# Interface notes on a nanobody against a Brassica HTH La-type RNA-binding domain

## The starting complex

The target was the HTH La-type RNA-binding domain-containing protein from Brassica; the chain used may be one domain of it. The binder was a nanobody, a single antibody domain that reaches its target mainly through three loops, CDR1 to CDR3. Structures and binding changes alike were computed with a structure prediction model, not measured in the lab. Residues are numbered sequentially along each chain shown.

Target sequence: MTVSDFSDIPHLRRLALVSDLSSRIVSQIEYYFSDENLVSDDYLKSLMDNQGWVDVFFIAEFRRIKALTDDIDLILRSMGSSTTVEVQVLRLRKRHGWERWILP

Starting nanobody sequence: QVKLQESGGGLVQPGESLTLSCAVSVRDFSDFIFGWYRQAPGKQREMVASIGRRGRTYYLDSVKGRFTVSRDNTKNTVKLQMNSLKPEDTAIYYCNALDYLGGQNEYYWGQGTQVTVSS

Predicted structure:
């Protein structure tokens, strides 16, 4: 009898957990920069510079991001795969349509 | 229940300094983001400074280098040191506590304190 069980490979379970964490980070930050959130999120809009960039260190202070990680490099690496949020050095921005959200 | 009380506003001359203080009554002070906002007549309310749980600070460009926000987690106070004051800094200043959740953000406000910088 042959049994194949993914759970018998502990390093693959650790890799799956890291991948899941990265996906949660991406989902949460993509929500913050979504039109759905930005319509009512005056705090995040206040943190934007005149080109829509937000310093990742502010985002790392958010309660739901803190609950996931304290690791700035993990946040930045995770967001590299996002199609709706772009990364530049230590800053994040809504990839398309950020101009709409800049406060006067 | 979150309660905030500002103090330290007043009338000053250009170039002078003021320190605003905010006494915060809340169970989990260390979990909040705090800020100072201001509103001048005929203008929109704007965030002047913010300080996060680990002390990361934000400053409005026009006050950067002149204003310093700080928090004391043992005394549950938030302060705004305002140096080199200009007539353009004249406004009502509000202390704010924020439980950040995105669009469902929970903001708690003080009553405001007037800062007037005469020309």
């Amino acid at each position: 009898m042959t049994v194949s069980d993914f759970s018998d490979i502990p390093h693959l379970r650790r890799l799956a957990l890291v991948s899941d964490l990265s996906s949660r980070i991406v989902s949460q930050i993509e929500y913050y920069f979504s039109d759905e959130n930005l319509v009512s999120d005056d705090y995040l809009k206040s943190l934007m510079d005149n080109q829509g960039w937000v310093d990742v260190f502010f985002i790392a202070e958010f309660r739901r991001i803190k609950a996931l990680t304290d690791d700035i490099d993990l946040i930045l690496r995770s967001m590299g795969s996002s199609t709706t949020v772009e990364v530049q050095v230590l800053r994040l921005r809504k990839r398309h349509g950020w101009e709409r959200w800049i406060l006067p | 229940q979150v309660k905030l009380q500002e103090s330290g506003g007043g009338l000053v001359q250009p170039g002078e300094s003021l320190t605003l203080s905010c006494a915060v009554s809340v169970r989990d002070f260390s979990d909040f983001i705090f800020g100072w906002y201001r509103q001048a007549p005929g203008k929109q309310r704007e965030m002047v400074a913010s300080i996060g749980r680990r002390g990361r600070t934000y400053y409005l460009d026009s006050v950067k280098g002149r204003f310093t926000v700080s928090r004391d987690n043992t005394k549950n106070t938030v302060k705004l040191q305002m140096n080199s004051l200009k007539p353009e800094d004249t406004a009502i200043y509000y202390c704010n506590a924020l439980d950040y959740l995105g669009g469902q953000n929970e903001y708690y406000w003080g009553q405001g304190t007037q800062v007037t910088v005469s020309s």

In the starting model, the nanobody sat on a helical surface of the target, with Y43 near the middle. The binder's I33 (CDR1), M47 (framework), S50 (CDR2) and L98 (CDR3) all lay against Y43. In CDR2, R53 and R54 reached a charged patch containing the target's E61, K66 and D70, while Y58 lay against L47 and F58 and its side chain bonded to the backbone of S46. In CDR3, D99 formed a salt bridge with R63. Y100 filled a pocket lined by Y32, D41, Y43 and F62, and hydrogen-bonded to D41.

Each round below compares a variant with the reference, meaning the best design so far.

## Y43 and the charged patch

Round 1 combined I33T, R53K and D99G. When the three were introduced, the complex with the target was predicted to be much weaker, and the reference stayed as it was. In the reference, I33 packed against Y43, R53 lay close to the like-charged K66 while its backbone bonded to E61, and D99 paired with R63. The variant had no reliable modelled pose, so its new contacts could not be read. Loss of the negative charge facing R63 may have contributed, but the edits were not separated.

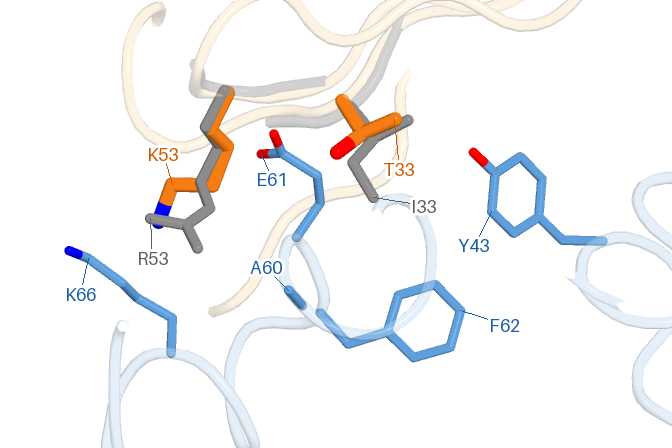
The edits R53K and I33T laid onto the earlier design's pose, with old side chains in gray, new ones in orange, and the target's Y43, A60, E61, F62 and K66 in blue. Only one of the repeated predictions is pictured each time, with dashes for its possible hydrogen bonds; some don't hold up in repeat predictions, and the text doesn't count them.

Round 2 tested T57A, in CDR2. The short version for T57A: predicted better binding, and it was carried forward as the new reference. Residue 57 sat at the margin, only brushing the target's F58, and alanine did the same. The contacts do not explain the gain.

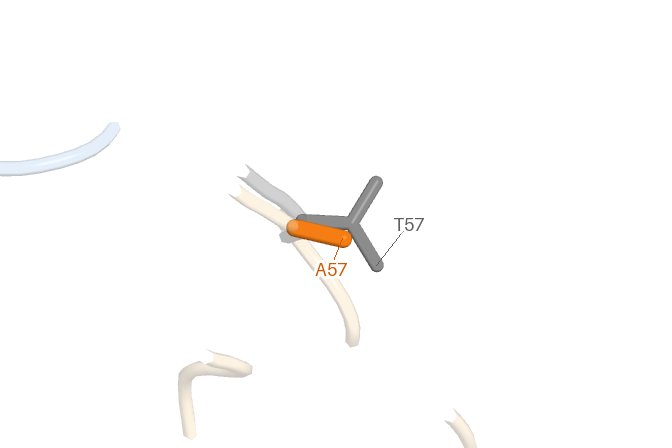
The edit T57A in CDR2, where no target residue is close enough to be drawn.

Round 3 tested L101F, in CDR3. The variant's predicted grip on the target was about as tight as before, and the reference was kept. L101 had made only marginal contact with Y31, Y32, R63 and R64. F101 packed against R63, and the binder's R53 came near that same positive charge. The larger ring gained contact, but perhaps in a place that adds little to binding.

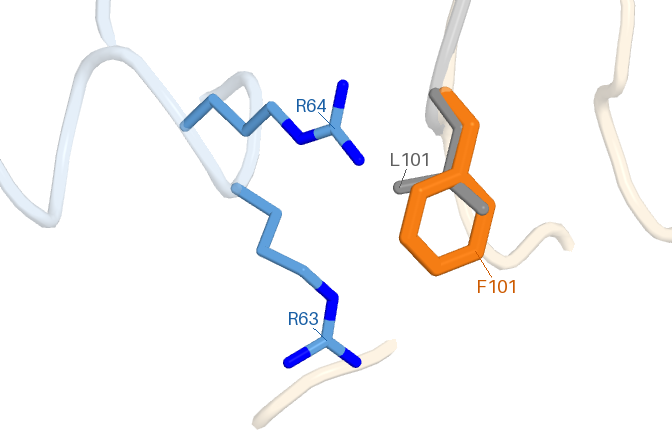
The edit L101F beside the target's R63 and R64.

Round 4 tested Y58G, in CDR2. In summary, for Y58G and predicted binding to the target, the direction was steeply downward, and the edit was dropped. Y58 had packed on L47 and F58, and its side chain had bonded to the backbone of S46. G58 kept only a faint touch on F58, and the neighboring S50 lost its hydrogen bond to Y43. Glycine has no side chain to replace either the ring or the hydroxyl, which probably accounts for much of the loss.

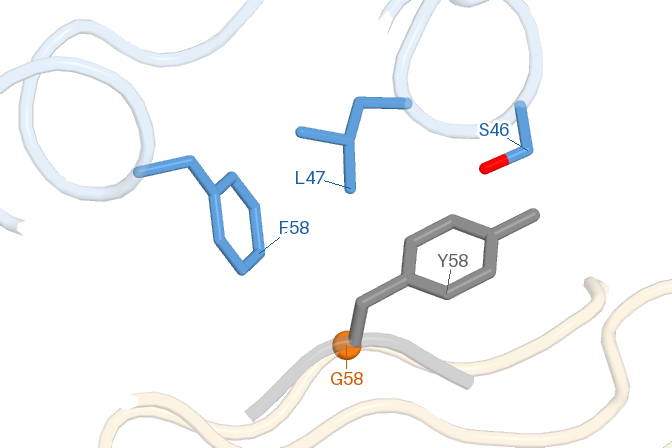
The edit Y58G near the target's S46, L47 and F58.

## From the CDR3 stem to the R63 side

Round 5 tested Y107F, near the end of CDR3. Set against the reference, the variant was predicted to bind less well, and it was not kept. In the reference, Y107 lightly touched D42 and Y43. F107 packed more fully on Y43, while M47 gained contact with S46 and L101 with R64. The edit removed only a hydroxyl, so the lost polarity may matter here more than the added packing.

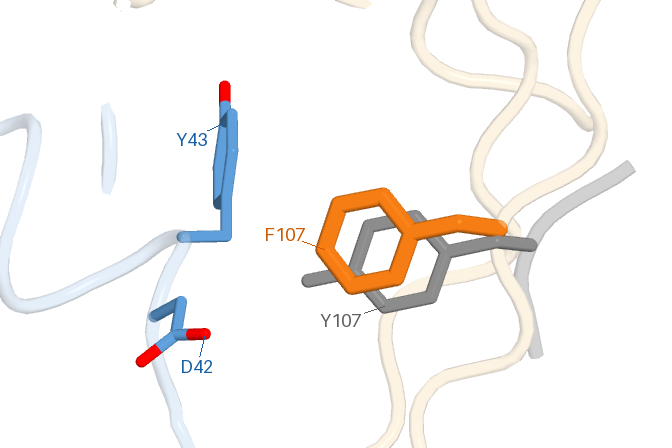
The edit Y107F near the target's D42 and Y43.

Round 6 combined R56Y, D99G and G102N. Together they were predicted to weaken binding greatly, and the reference was unchanged. R56, in CDR2, had packed on F57 and F58. D99 had held its salt bridge with R63, and G102 had sat lightly by Y32, N37 and D41. No trustworthy pose emerged for the variant. Glycine cannot pair with R63, a plausible part of the loss, but the round does not divide the blame.

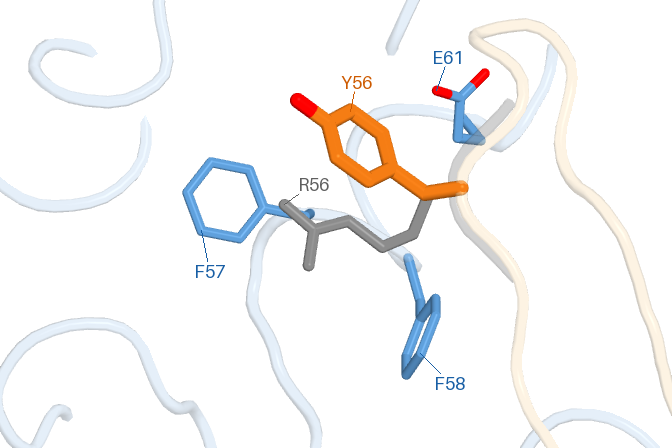
The edit R56Y laid onto the earlier design's pose, with the target's F57, F58 and E61.

Round 7 combined R54G, L98Y and D99Y. When they were introduced, the complex was predicted to be far weaker, and the reference stood. R54 had packed on E61 and bonded to it through its backbone, L98 had packed on Y43, and D99 had paired with R63. The variant's pose was too uncertain to show what replaced these contacts. Two charged side chains were lost at once from a charged surface, which may have hurt, though no single edit can be held responsible.

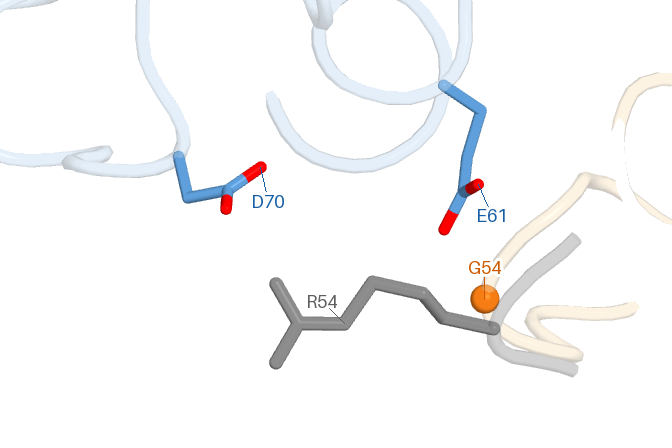
The edit R54G laid onto the earlier design's pose, with the target's E61 and D70.

## The D41 pocket and the neighboring loops

Round 8 combined F34M, R56Y and Y100H. The short version for the set: predicted better binding, and all three were carried forward. Residue 34, in CDR1, had no steady target contact before or after. Y56 still packed on F57 and F58, and added packing and a hydrogen bond to D55. H100 kept its predecessor's place among Y32, D41, Y43 and F62, including the bond to D41. Elsewhere, D31 paired with K66, I33 reached E61, and R54 exchanged a backbone bond to E61 for a salt bridge with it. Histidine, like tyrosine, is aromatic and can hydrogen-bond, which may be why the pocket accepted it. The gain belongs to the set, not to any one edit.

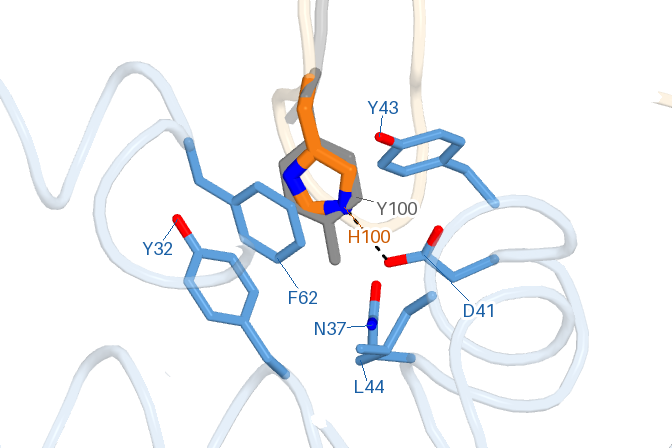
The edit Y100H among the target's Y32, N37, D41, Y43, L44 and F62.

Round 9 tested H100M, in the same pocket. The variant's grip on the target was predicted to be looser than before, and histidine stayed. M100 still packed on Y32, Y43 and F62 but lost both its packing and its hydrogen bond to D41. I33 also lost contact with E61, and L101 with R63. Methionine fills space but offers the acidic D41 little, which probably explains part of the drop.

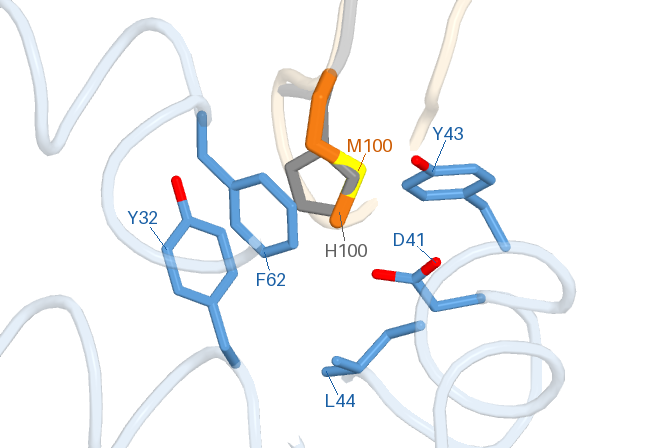
The edit H100M among the target's Y32, D41, Y43, L44 and F62.

Round 10 combined S30F, L98Y and L101F. In summary, for this set and predicted binding, the direction was downward, and the reference was kept. S30, in CDR1, had bonded to K66 through its backbone. F30 made no steady contact, though D31's backbone took up a bond to K66. Y98 still packed on Y43 and F101 on R63, but N105 lost its hydrogen bond to D41. The lost polar contacts may have contributed, but the edits cannot be ranked.

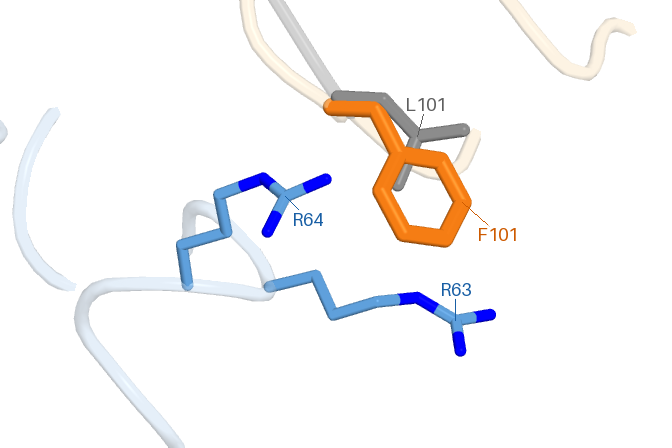
The edit L101F beside the target's R63 and R64.

Round 11 tested I33H, in CDR1. Set against the reference, the variant was predicted to be far inferior, and isoleucine stayed. H33 kept the packing on Y43, E61 and F62, and even added hydrogen bonds to Y43 and to the backbone of E61. Nearby, Y56 shifted from D55 toward E61, and D99 no longer packed on R63. These contacts do not explain so large a loss. One possibility is that placing a polar ring in this largely greasy spot carries a cost that a contact list misses.

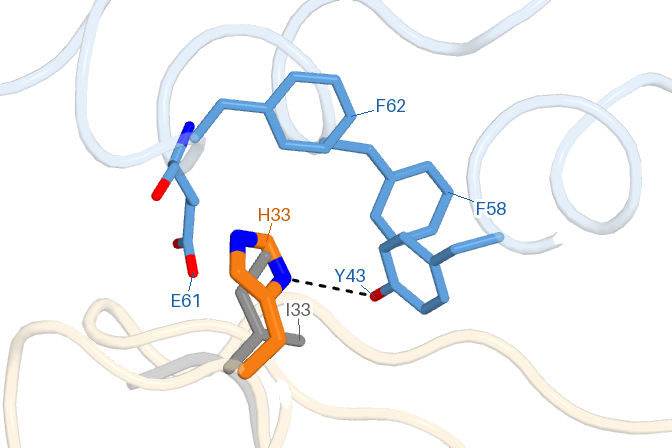
The edit I33H near the target's Y43, F58, E61 and F62.

Round 12 tested Y56W, in CDR2. It had no predicted effect on binding, and the reference was kept. Y56 had bonded to D55 and packed on D55, F57 and F58, whereas W56 packed only on F57. Since so much contact vanished at no predicted cost, those contacts probably contributed little.

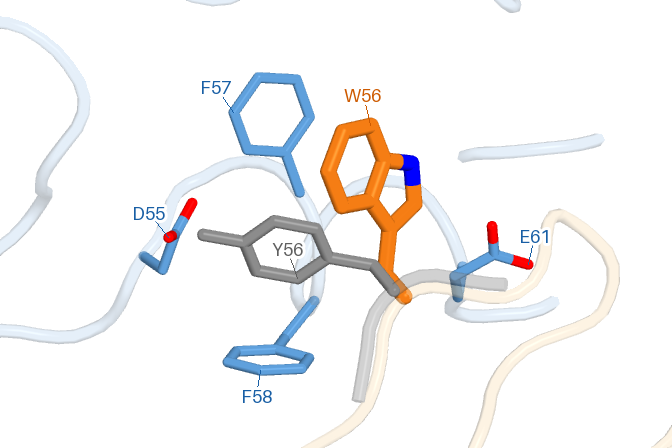
The edit Y56W near the target's D55, F57, F58 and E61.

## The loop tips, from CDR3 back to K66

Round 13 combined S50F, D99Q and H100I. When they were introduced, the complex was predicted to be much weaker, and none was kept. S50 had packed on and hydrogen-bonded to Y43, D99 had paired with R63, and H100 had filled the D41 pocket. The variant's modelled pose was not dependable. Glutamine carries no charge to pair with R63, and isoleucine cannot hydrogen-bond to D41, so either may have contributed, as may the bulk of F50.

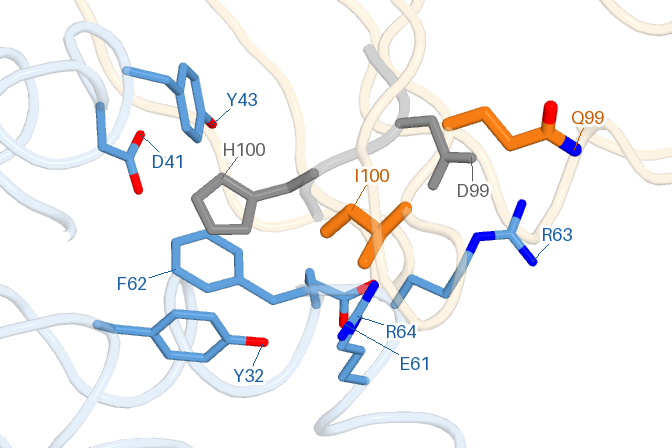
The edits H100I and D99Q laid onto the earlier design's pose, with the target's Y32, D41, Y43, E61, F62, R63 and R64.

Round 14 tested L101V, in CDR3. The short version for L101V: predicted binding about the same, and leucine was retained. L101 had packed on R63, while the smaller V101 only skimmed Y32, R63 and R64. Packing at this position therefore seems to count for little.

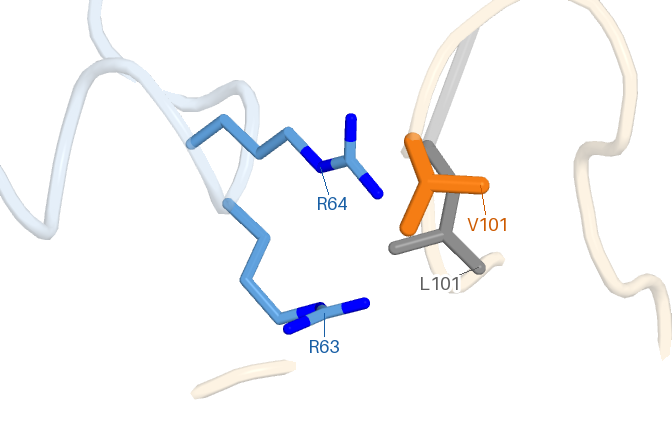
The edit L101V beside the target's R63 and R64.

Round 15 tested G102I, in CDR3. The variant's predicted grip on the target was looser than before, and glycine stayed. G102 had sat lightly by Y31, Y32, N37 and D41. I102 packed on Q28, Y31 and R64, but L101 lost its contact with R63, and G103 its backbone bond to N37. The added bulk may have disturbed its neighbors more than its own packing repaid.

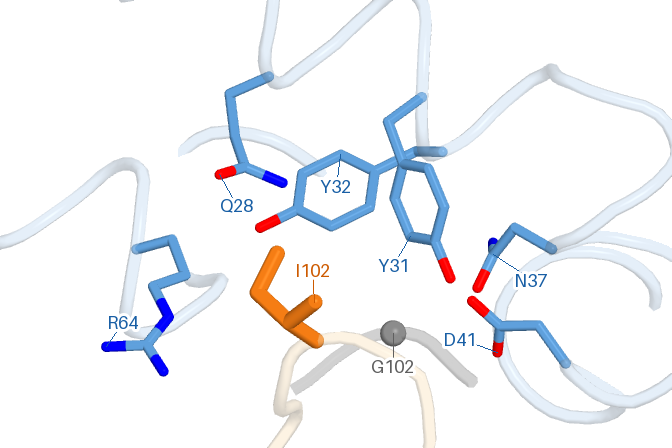
The edit G102I near the target's Q28, Y31, Y32, N37, D41 and R64.

Round 16 tested Y56P, in CDR2. In summary, for Y56P and predicted binding, there was no clear direction, and the reference stayed. P56 lost the bond to D55 but packed on F57, F58 and E61. D31 exchanged its salt bridge with K66 for a backbone bond, and R54's backbone bonded to E61. The gains and losses may simply have offset one another.

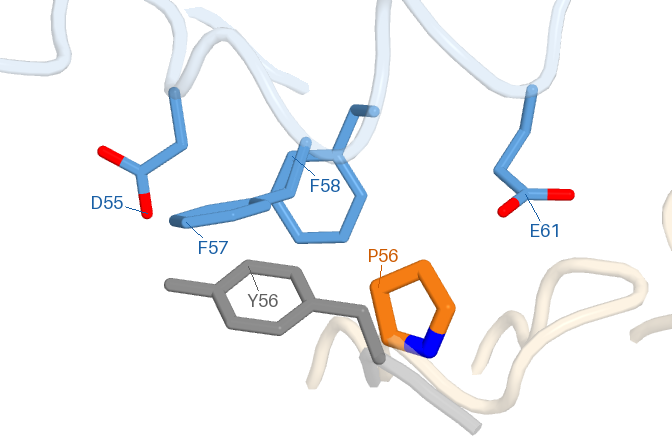
The edit Y56P near the target's D55, F57, F58 and E61.

Round 17 tested R53S, in CDR2. Set against the reference, the variant was predicted to be superior, and it was carried forward. R53 had sat near the like-charged K66. S53 kept the backbone bond to E61 and gained a hydrogen bond to K66. D31 moved from K66 to pack on R63, and R54 lost its salt bridge with E61 but bonded to the backbone of A60 through its side chain and to E61 through its own backbone. Y56 lost its bond to D55. Removing a positive charge beside K66 probably eased repulsion.

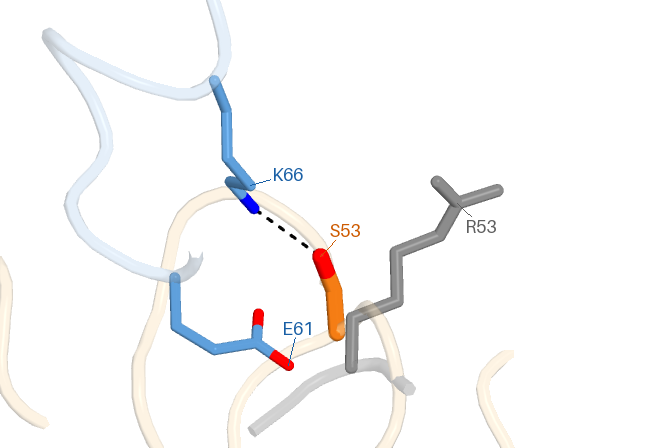
The edit R53S near the target's E61 and K66.

## The final complex

The overall best was the design from the last round, carrying R53S, T57A, F34M, R56Y and Y100H. It was predicted to bind far better than the starting design.

Final nanobody sequence: QVKLQESGGGLVQPGESLTLSCAVSVRDFSDFIMGWYRQAPGKQREMVASIGSRGYAYYLDSVKGRFTVSRDNTKNTVKLQMNSLKPEDTAIYYCNALDHLGGQNEYYWGQGTQVTVSS

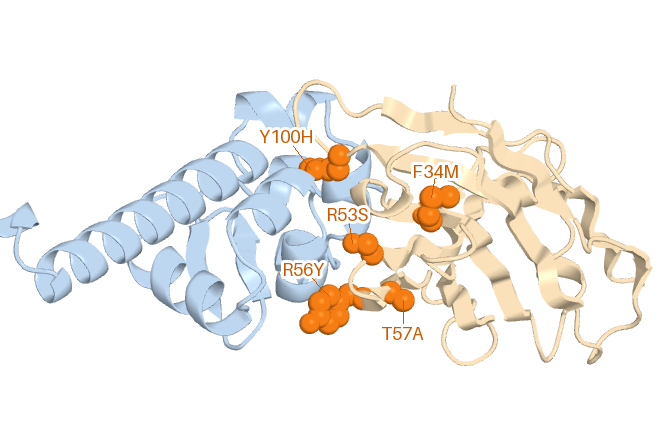
The whole final complex, with the target in pale blue, the binder in pale orange, and the side chains that differ from the start as orange spheres.

## What this target wants from a binder

The predictions favor a binder centered on Y43. I33 is best kept greasy: histidine alone cost a great deal there, and threonine appeared only in a losing set. Y58 should stay, since glycine was costly; other aromatics were not tried. Y107 is better with its hydroxyl.

The D41 pocket favors an aromatic side chain that can also hydrogen-bond. Histidine served well within a winning set, and methionine in its place was worse.

Around K66, a small polar side chain at position 53 is favored over arginine. Lysine there was tried only in a losing set. An acid at 99 suits R63, and every set that replaced it lost heavily, but D99 was never tested alone. The same caution applies to S50 and R54.

Some positions are forgiving. Tyrosine, tryptophan and proline were about equal at 56, and leucine, phenylalanine and valine about equal at 101. A57 is favored for reasons the contacts do not show, and M34 was never judged apart from its companions.

The main things to avoid are extra positive charge beside K66, purely greasy side chains facing D41, and bulk at G102.